Scientist: The target is a Bacteroidota transcriptional regulator, the AbiEi antitoxin of a type IV toxin–antitoxin system.

Target sequence: MEKEGLLERLTHGIYLVPKKDELLGTLYPTTEEIAVEIAKRDKARIAPTGALALYQLGLSTQIPLKAVYLTDGAQRIITIGNSSIQFKKTAPRNLAIKDHLLMLIVQALKEIGQHKINDTHLEKLKPFVLQIDGEILKSQTKFAPVWVQKIITELRN

Starting binder: SPEWQLIDREEGERFGEYQLRSIERDLRRLLEGNGIPNADEIIRQVEREHRRNVQAFLDGRDPDAHAKYERFVDEVYARMYALLAAQ

Co-folded model of the target and the binder:
């Protein structure tokens, strides 16, 4: 006789069937796993932005309580314990960069702001830029703001 | 792969029925094994309350719906464990 796990309600119309591990208890998805799955159901593209983008690149050490994603789909707020996922609707041009790492770098630079970028930011961003295939940089960086494009080009050199 | 599943409301209703079927099977066996003569009525009461609780939980309008759903399931299992211990 084994007690089944309880359903959880994430938001209207979206529920979670948790899996129970014999050693670890109830297993919950990460914030990112939930966000990706919701985006698939919405048939939407998403990208991390704001404090989440800074954190994912190591430009901030503080885990944000609100995980903000740009989306071309439905605008949503999903509460998970003390944390939340926010899908912020944006124009399709703001999601035109398809490479995930490049988009993350662009969003991080936009969050810092042109006039607040310093040498520490650039040193931390350079290895990420160098990981991106040159053909991807050439074809996709053009969708970023011109001042962002300049920084990415300089970091590549 | 994730070890969890996101589901819609219709799937949530089916999950609630799956839980209920599992409870009913075990509860009936334990009630009959302990010689309790009104097993059908007890199971019918559990069925009605579980379904009500799942619907209220899925609706999400009652801020206490999750707690009521959880408490009722816990109470049913506590009763089943007591019946098991009495054998």
């Amino acid at each position: 006789m084994e007690k089944e796990g309880l359903l959880e309600r994430l938001t209207h119309g979206i529920y979670l069937v948790p899996k129970k591990d014999e050693l670890l208890g109830t297993l919950y998805p990460t914030t990112e796993e939930i966000a990706v799955e919701i985006a698939k159901r919405d048939k939407a593209r998403i990208a991390p932005t704001g404090a989440l983008a800074l954190y994912q690149l190591g430009l901030s050490t503080q885990i944000p309580l609100k995980a903000v994603y740009l989306t071309d789909g439905a605008q949503r707020i999903i509460t998970i314990g003390n944390s939340s996922i926010q899908f912020k609707k944006t124009a399709p041009r703001n999601l035109a960069i398809k490479d995930h790492l490049l988009m993350l770098i662009v969003q991080a630079l936009k969050e810092i702001g042109q006039h607040k970028i310093n040498d520490t930011h650039l040193e931390k961003l350079k290895p990420f830029v160098l990981q991106i295939d040159g053909e991807i940089l050439k074809s996709q960086t053009k969708f970023a703001p011109v001042w962002v494009q300049k920084i990415i080009t300089e970091l590549r050199n | 792969s994730p070890e969890w599943q996101l589901i819609d409301r219709e799937e949530g209703e089916r999950f609630g029925e799956y839980q209920l079927r599992s409870i009913e099977r075990d509860l009936r066996r334990l009630l009959e094994g302990n010689g309790i003569p009104n097993a059908d009525e007890i199971i019918r009461q559990v069925e009605r309350e579980h379904r009500r609780n799942v619907q209220a939980f899925l609706d999400g309008r009652d801020p206490d719906a999750h707690a009521k759903y959880e408490r009722f399931v816990d109470e049913v299992y506590a009763r089943m464990y007591a019946l098991l211990a009495a054998q």

Colleague: Each effect is judged from a predicted interface, so structures and outcomes alike are computed, not measured.

Scientist: What does Ile7→Thr do to the binder?

Colleague: Ile7, on the binder's strand, pairs its backbone with target Tyr15 and rests against that residue and Val17. The replacement is predicted to impair binding. No reliable pose emerges, but a smaller, polar side chain probably suits this hydrophobic patch less well.

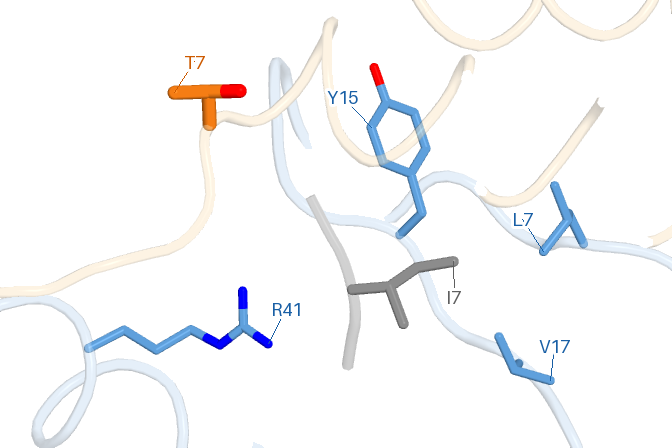
Ile7→Thr overlaid on the parent pose, with the old side chain gray, the new one orange, and target Leu7, Tyr15, Val17 and Arg41 blue. Each close-up shows one of several predicted models, with close polar atoms joined by dashes; the text follows the consensus of the predictions, so the two can differ.

Scientist: And Phe15→Ile, in the first helix?

Colleague: Phe15 lies against target Leu7 and Val17. Computed binding goes down. The mutant's placement is uncertain; perhaps isoleucine, though hydrophobic, lacks the ring's reach.

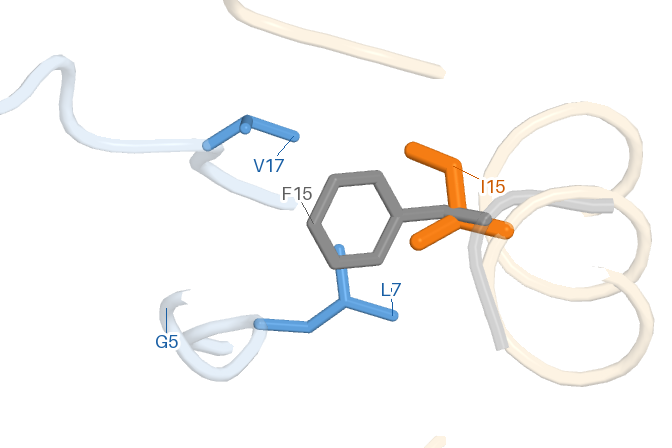
Phe15→Ile beside target Gly5, Leu7 and Val17.

Scientist: What about Ile7→Tyr/Asp8→Pro?

Colleague: Ile7 contacts target Tyr15 and Val17, while loop residue Asp8 grazes target Gly13, Tyr15 and Arg41. This mutant is a poorer predicted binder, with no dependable pose. Tyrosine may crowd the strand, or proline distort the backbone, but their effects cannot be separated.

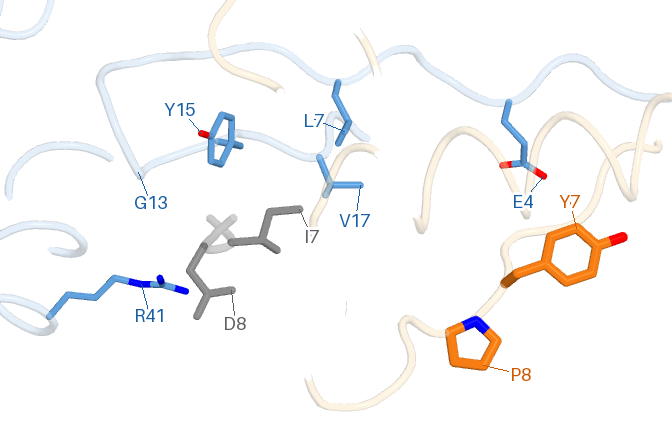
Ile7→Tyr/Asp8→Pro overlaid on the parent pose, near target Gly13, Tyr15, Val17 and Arg41.

Scientist: How does Tyr81→Trp fare?

Colleague: Tyr81, in the third helix, touches target Met1. The replacement is predicted to be neutral, so the parent sequence stays. Tryptophan finds no stable contact, and binder Asp26 and Leu30 also leave Met1, suggesting that this terminal packing contributes little.

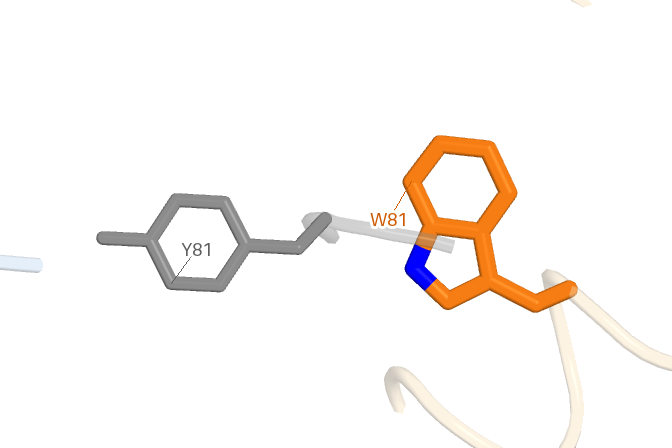
Tyr81→Trp, with the old binder overlaid on the new pose.

Scientist: What happens with Glu3→Gly/Tyr69→Leu?

Colleague: Loop residue Glu3 brushes target Lys19. Tyr69, in the third helix, contacts target Leu6 and Leu7 and hydrogen-bonds to the latter's backbone. The predicted effect is positive, and this becomes the parent sequence.

Gly3 skims target Val17, Pro18 and Lys19, while Leu69 retains only Leu6. Binder Gln5 and Ile7 gain packing against target Val17 and Leu7, respectively, though some other contacts go. A more flexible loop or a smaller helix side chain might let the strand settle, but neither replacement can be credited alone.

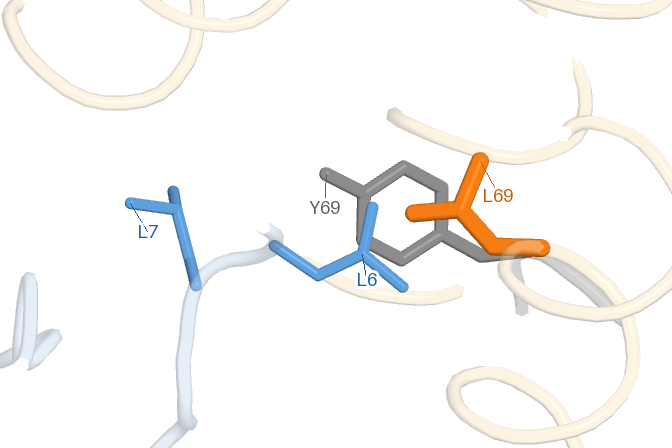
Tyr69→Leu beside target Leu6 and Leu7.

Scientist: And Phe57→Val, in the second helix?

Colleague: Phe57 lies across target Leu7, Glu8 and Arg9. Computed binding goes up, and valine is carried forward. It keeps the Leu7 and Glu8 contacts, while binder Leu58 now reaches target Leu7 and binder Val73 reaches target Leu6. A compact hydrophobic residue may let its neighbours approach more closely.

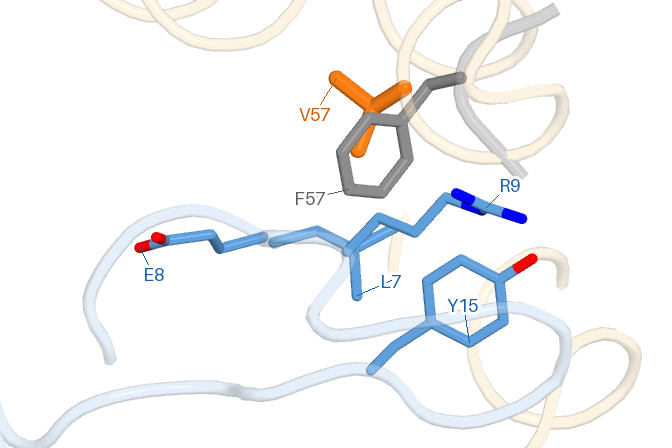
Phe57→Val with target Leu7, Glu8, Arg9 and Tyr15.

Scientist: What does Pro2→Ala do?

Colleague: Pro2, in the opening loop, hardly meets target Lys19. Predicted binding is essentially unchanged, so proline stays. Alanine is equally peripheral, which probably explains the indifference despite some shifting contacts elsewhere.

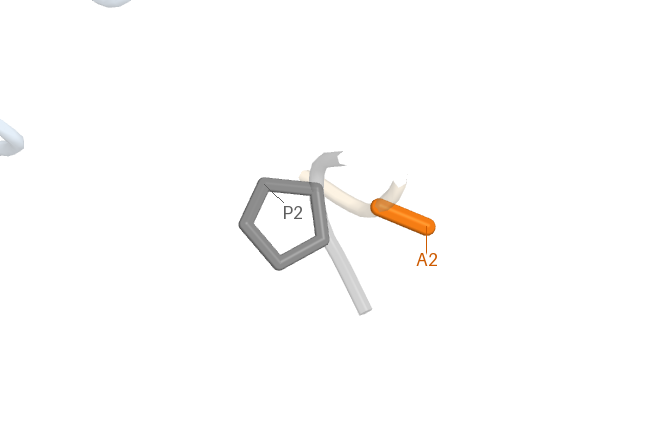
A close-up of Pro2→Ala.

Scientist: How about Trp4→Tyr, in the same loop?

Colleague: Trp4 spans target Leu16, Pro18, Pro29, Glu33 and Glu37. The replacement is predicted to be deleterious. Tyrosine keeps Leu16 and Pro29 and adds target Tyr28, but loses Pro18 and both glutamates. The broader indole seems better able to bridge the target's strand and helix.

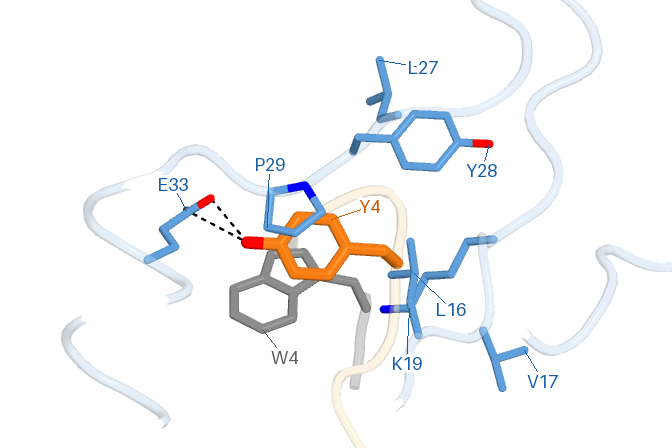
Trp4→Tyr among target Leu16, Tyr28, Pro29 and Glu33.

Scientist: And Tyr18→Arg?

Colleague: In the parent sequence, Tyr18 on the first helix makes only glancing contact with target Glu4. The mutant is a better predicted binder and takes over as the parent sequence. Arg18 forms a salt bridge with Glu4, so complementary charge is the likely reason.

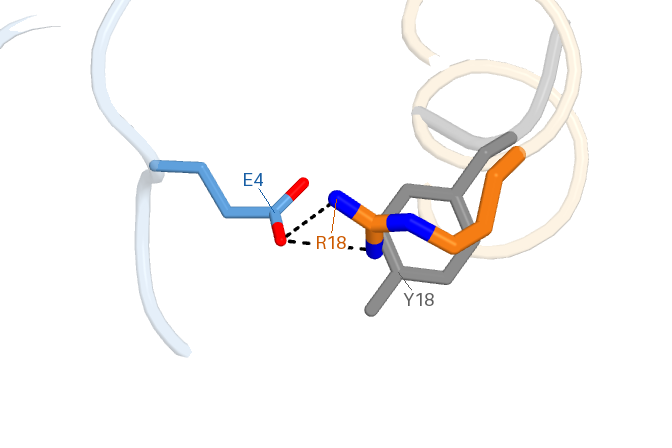
Tyr18→Arg beside target Glu4.

Scientist: What comes of Val57→His?

Colleague: Val57 sits against target Leu7 and Glu8. The predicted effect is strongly negative. Histidine hydrogen-bonds to the backbone of target Leu7, but valine's packing is gone, binder Leu58 leaves that leucine, and the Arg18 salt bridge breaks. As with phenylalanine, a ring may be too bulky here, and this one is also polar.

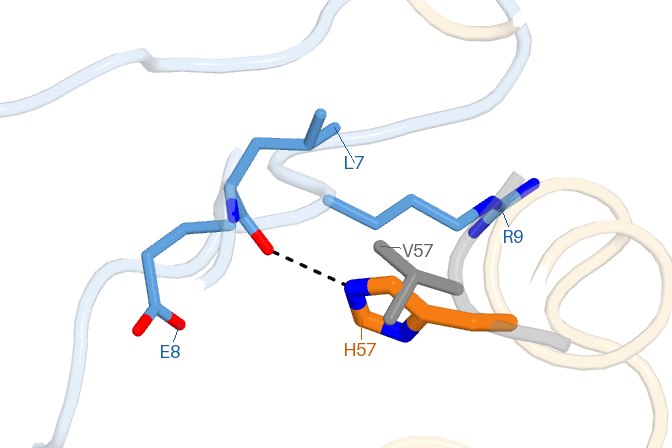
Val57→His with target Leu7, Glu8 and Arg9.

Scientist: How does Ile7→Leu compare?

Colleague: Binder Ile7 now touches target Leu7 and Tyr15, with its backbone still paired to Tyr15. The replacement is predicted to improve binding and is kept. Leucine preserves the backbone bond but loses that packing, while binder Asp8 gains a salt bridge to target Arg41. Moving the side-chain branch away from the backbone may reposition the adjoining loop; leucine's own contacts do not explain the gain.

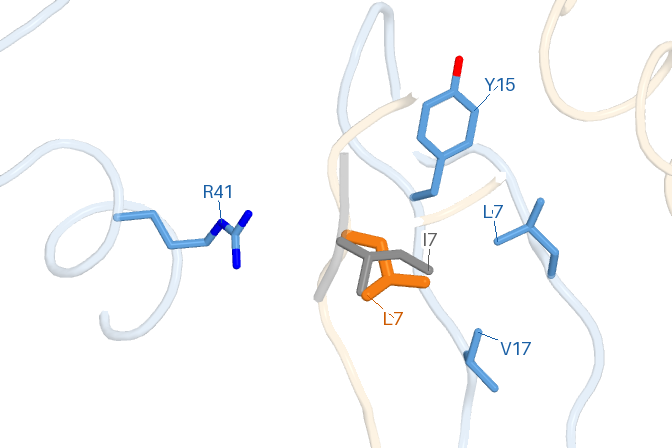
Ile7→Leu with target Leu7, Tyr15, Val17 and Arg41.

Scientist: And Leu7→Arg at that same binder position?

Colleague: The leucine supplies the backbone bond to target Tyr15. Computed binding goes down sharply. Arginine has no lasting contact, and the binder adopts a different pose. A long, charged side chain probably disrupts strand pairing beside this hydrophobic surface.

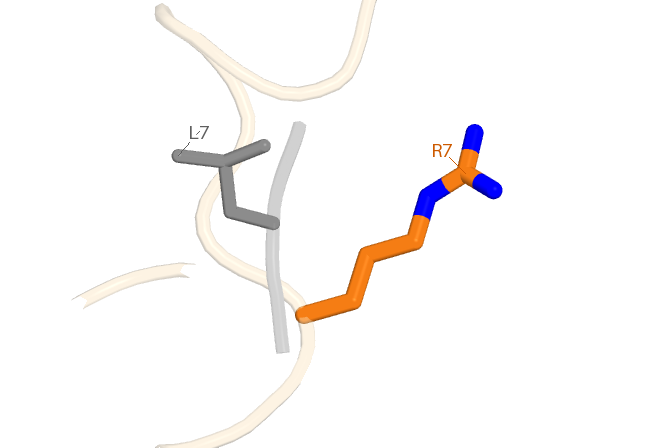
Leu7→Arg, with the old binder overlaid on the new pose.

Scientist: What about Val54→Ser/Tyr77→Arg?

Colleague: Val54, in the second helix, just reaches target Leu7. Tyr77, in the third, lies against target Glu2 and Lys3 and hydrogen-bonds to Glu2's backbone. The pair is predicted to be neutral and is not kept.

Ser54 has no consistent partner. Arg77 still touches Lys3 and bonds to the backbone of target Glu4, while binder Asp74 loses its salt bridge. These gains and losses may offset each other.

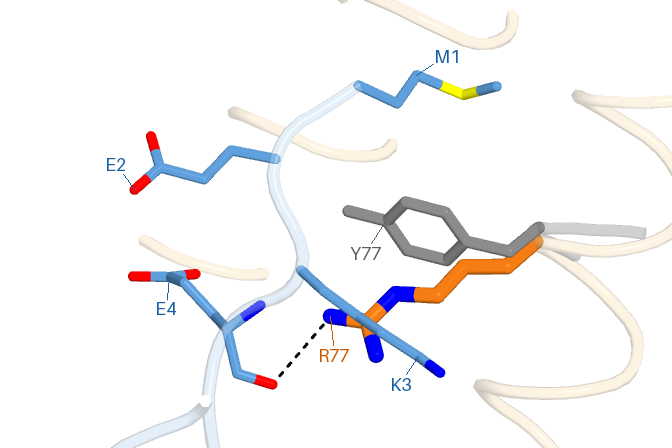
Tyr77→Arg beside target Met1, Glu2, Lys3 and Glu4.

Scientist: What does Asp74→Pro do?

Colleague: Asp74, within the third helix, forms a salt bridge with target Lys3. The mutant is a poorer predicted binder. Proline makes no persistent contact, and binder Gln19, Asp26 and Leu30 lose contacts too. Because the previous mutant loses the same bridge without a net penalty, proline's disturbance of the helix may matter more than the missing charge.

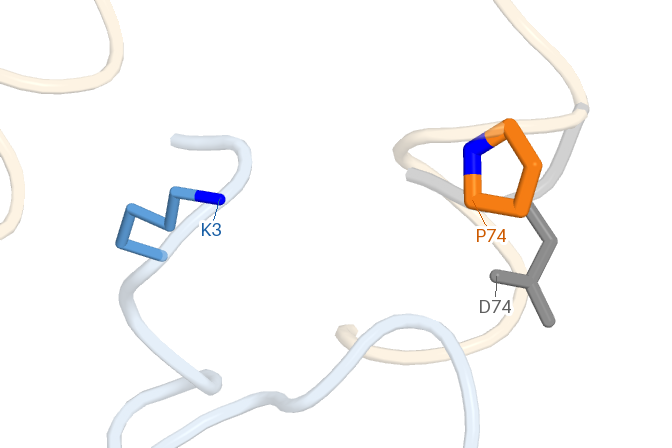
Asp74→Pro beside target Lys3.

Scientist: And Phe15→Arg?

Colleague: In the parent sequence, Phe15 rests on target Val17. The replacement is predicted to impair binding severely. There is no trustworthy pose to inspect, but placing a charge against a nonpolar patch is probably costly.

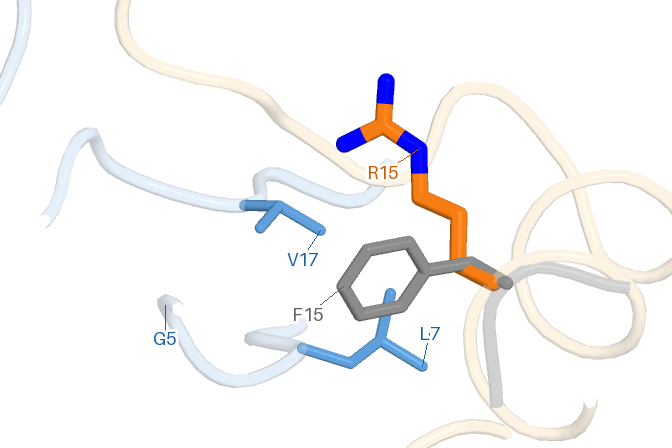
Phe15→Arg overlaid on the parent pose, near target Gly5, Leu7 and Val17.

Scientist: Which sequence ranks highest overall?

Colleague: The one carrying Glu3→Gly/Ile7→Leu/Tyr18→Arg/Phe57→Val/Tyr69→Leu, a far better predicted binder than the start.

Its sequence is: SPGWQLLDREEGERFGERQLRSIERDLRRLLEGNGIPNADEIIRQVEREHRRNVQAVLDGRDPDAHAKLERFVDEVYARMYALLAAQ

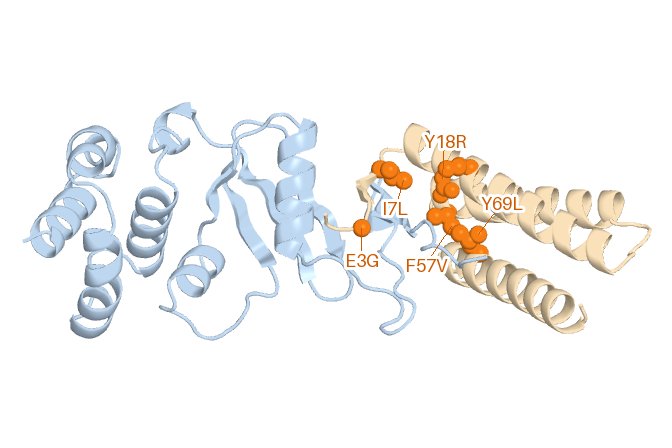
The final complex, with the target pale blue, the binder pale orange, and side chains that differ from the start as orange spheres.

Scientist: So what does this target want from a binder?

Colleague: The predictions favor a short strand whose positions 5 and 7 pair with the backbone of target Val17 and Tyr15, surrounded by well-fitted hydrophobic side chains. On the binder, that means broad tryptophan at 4, an aliphatic residue at 7, preferably leucine, phenylalanine at 15, and compact valine at 57. Glycine at 3 and leucine at 69 are favored together. Around this core, binder Arg18 complements target Glu4, and binder Asp8 and Glu11 meet target Arg41, although the value of those two acids is not isolated.

The predictions disfavor polar or charged replacements at 7, 15 and 57, smaller side chains at 4 and 15, rings at 57, and proline at 74 within the helix. Positions 2, 54, 77 and 81 appear more tolerant, at least of the replacements considered here.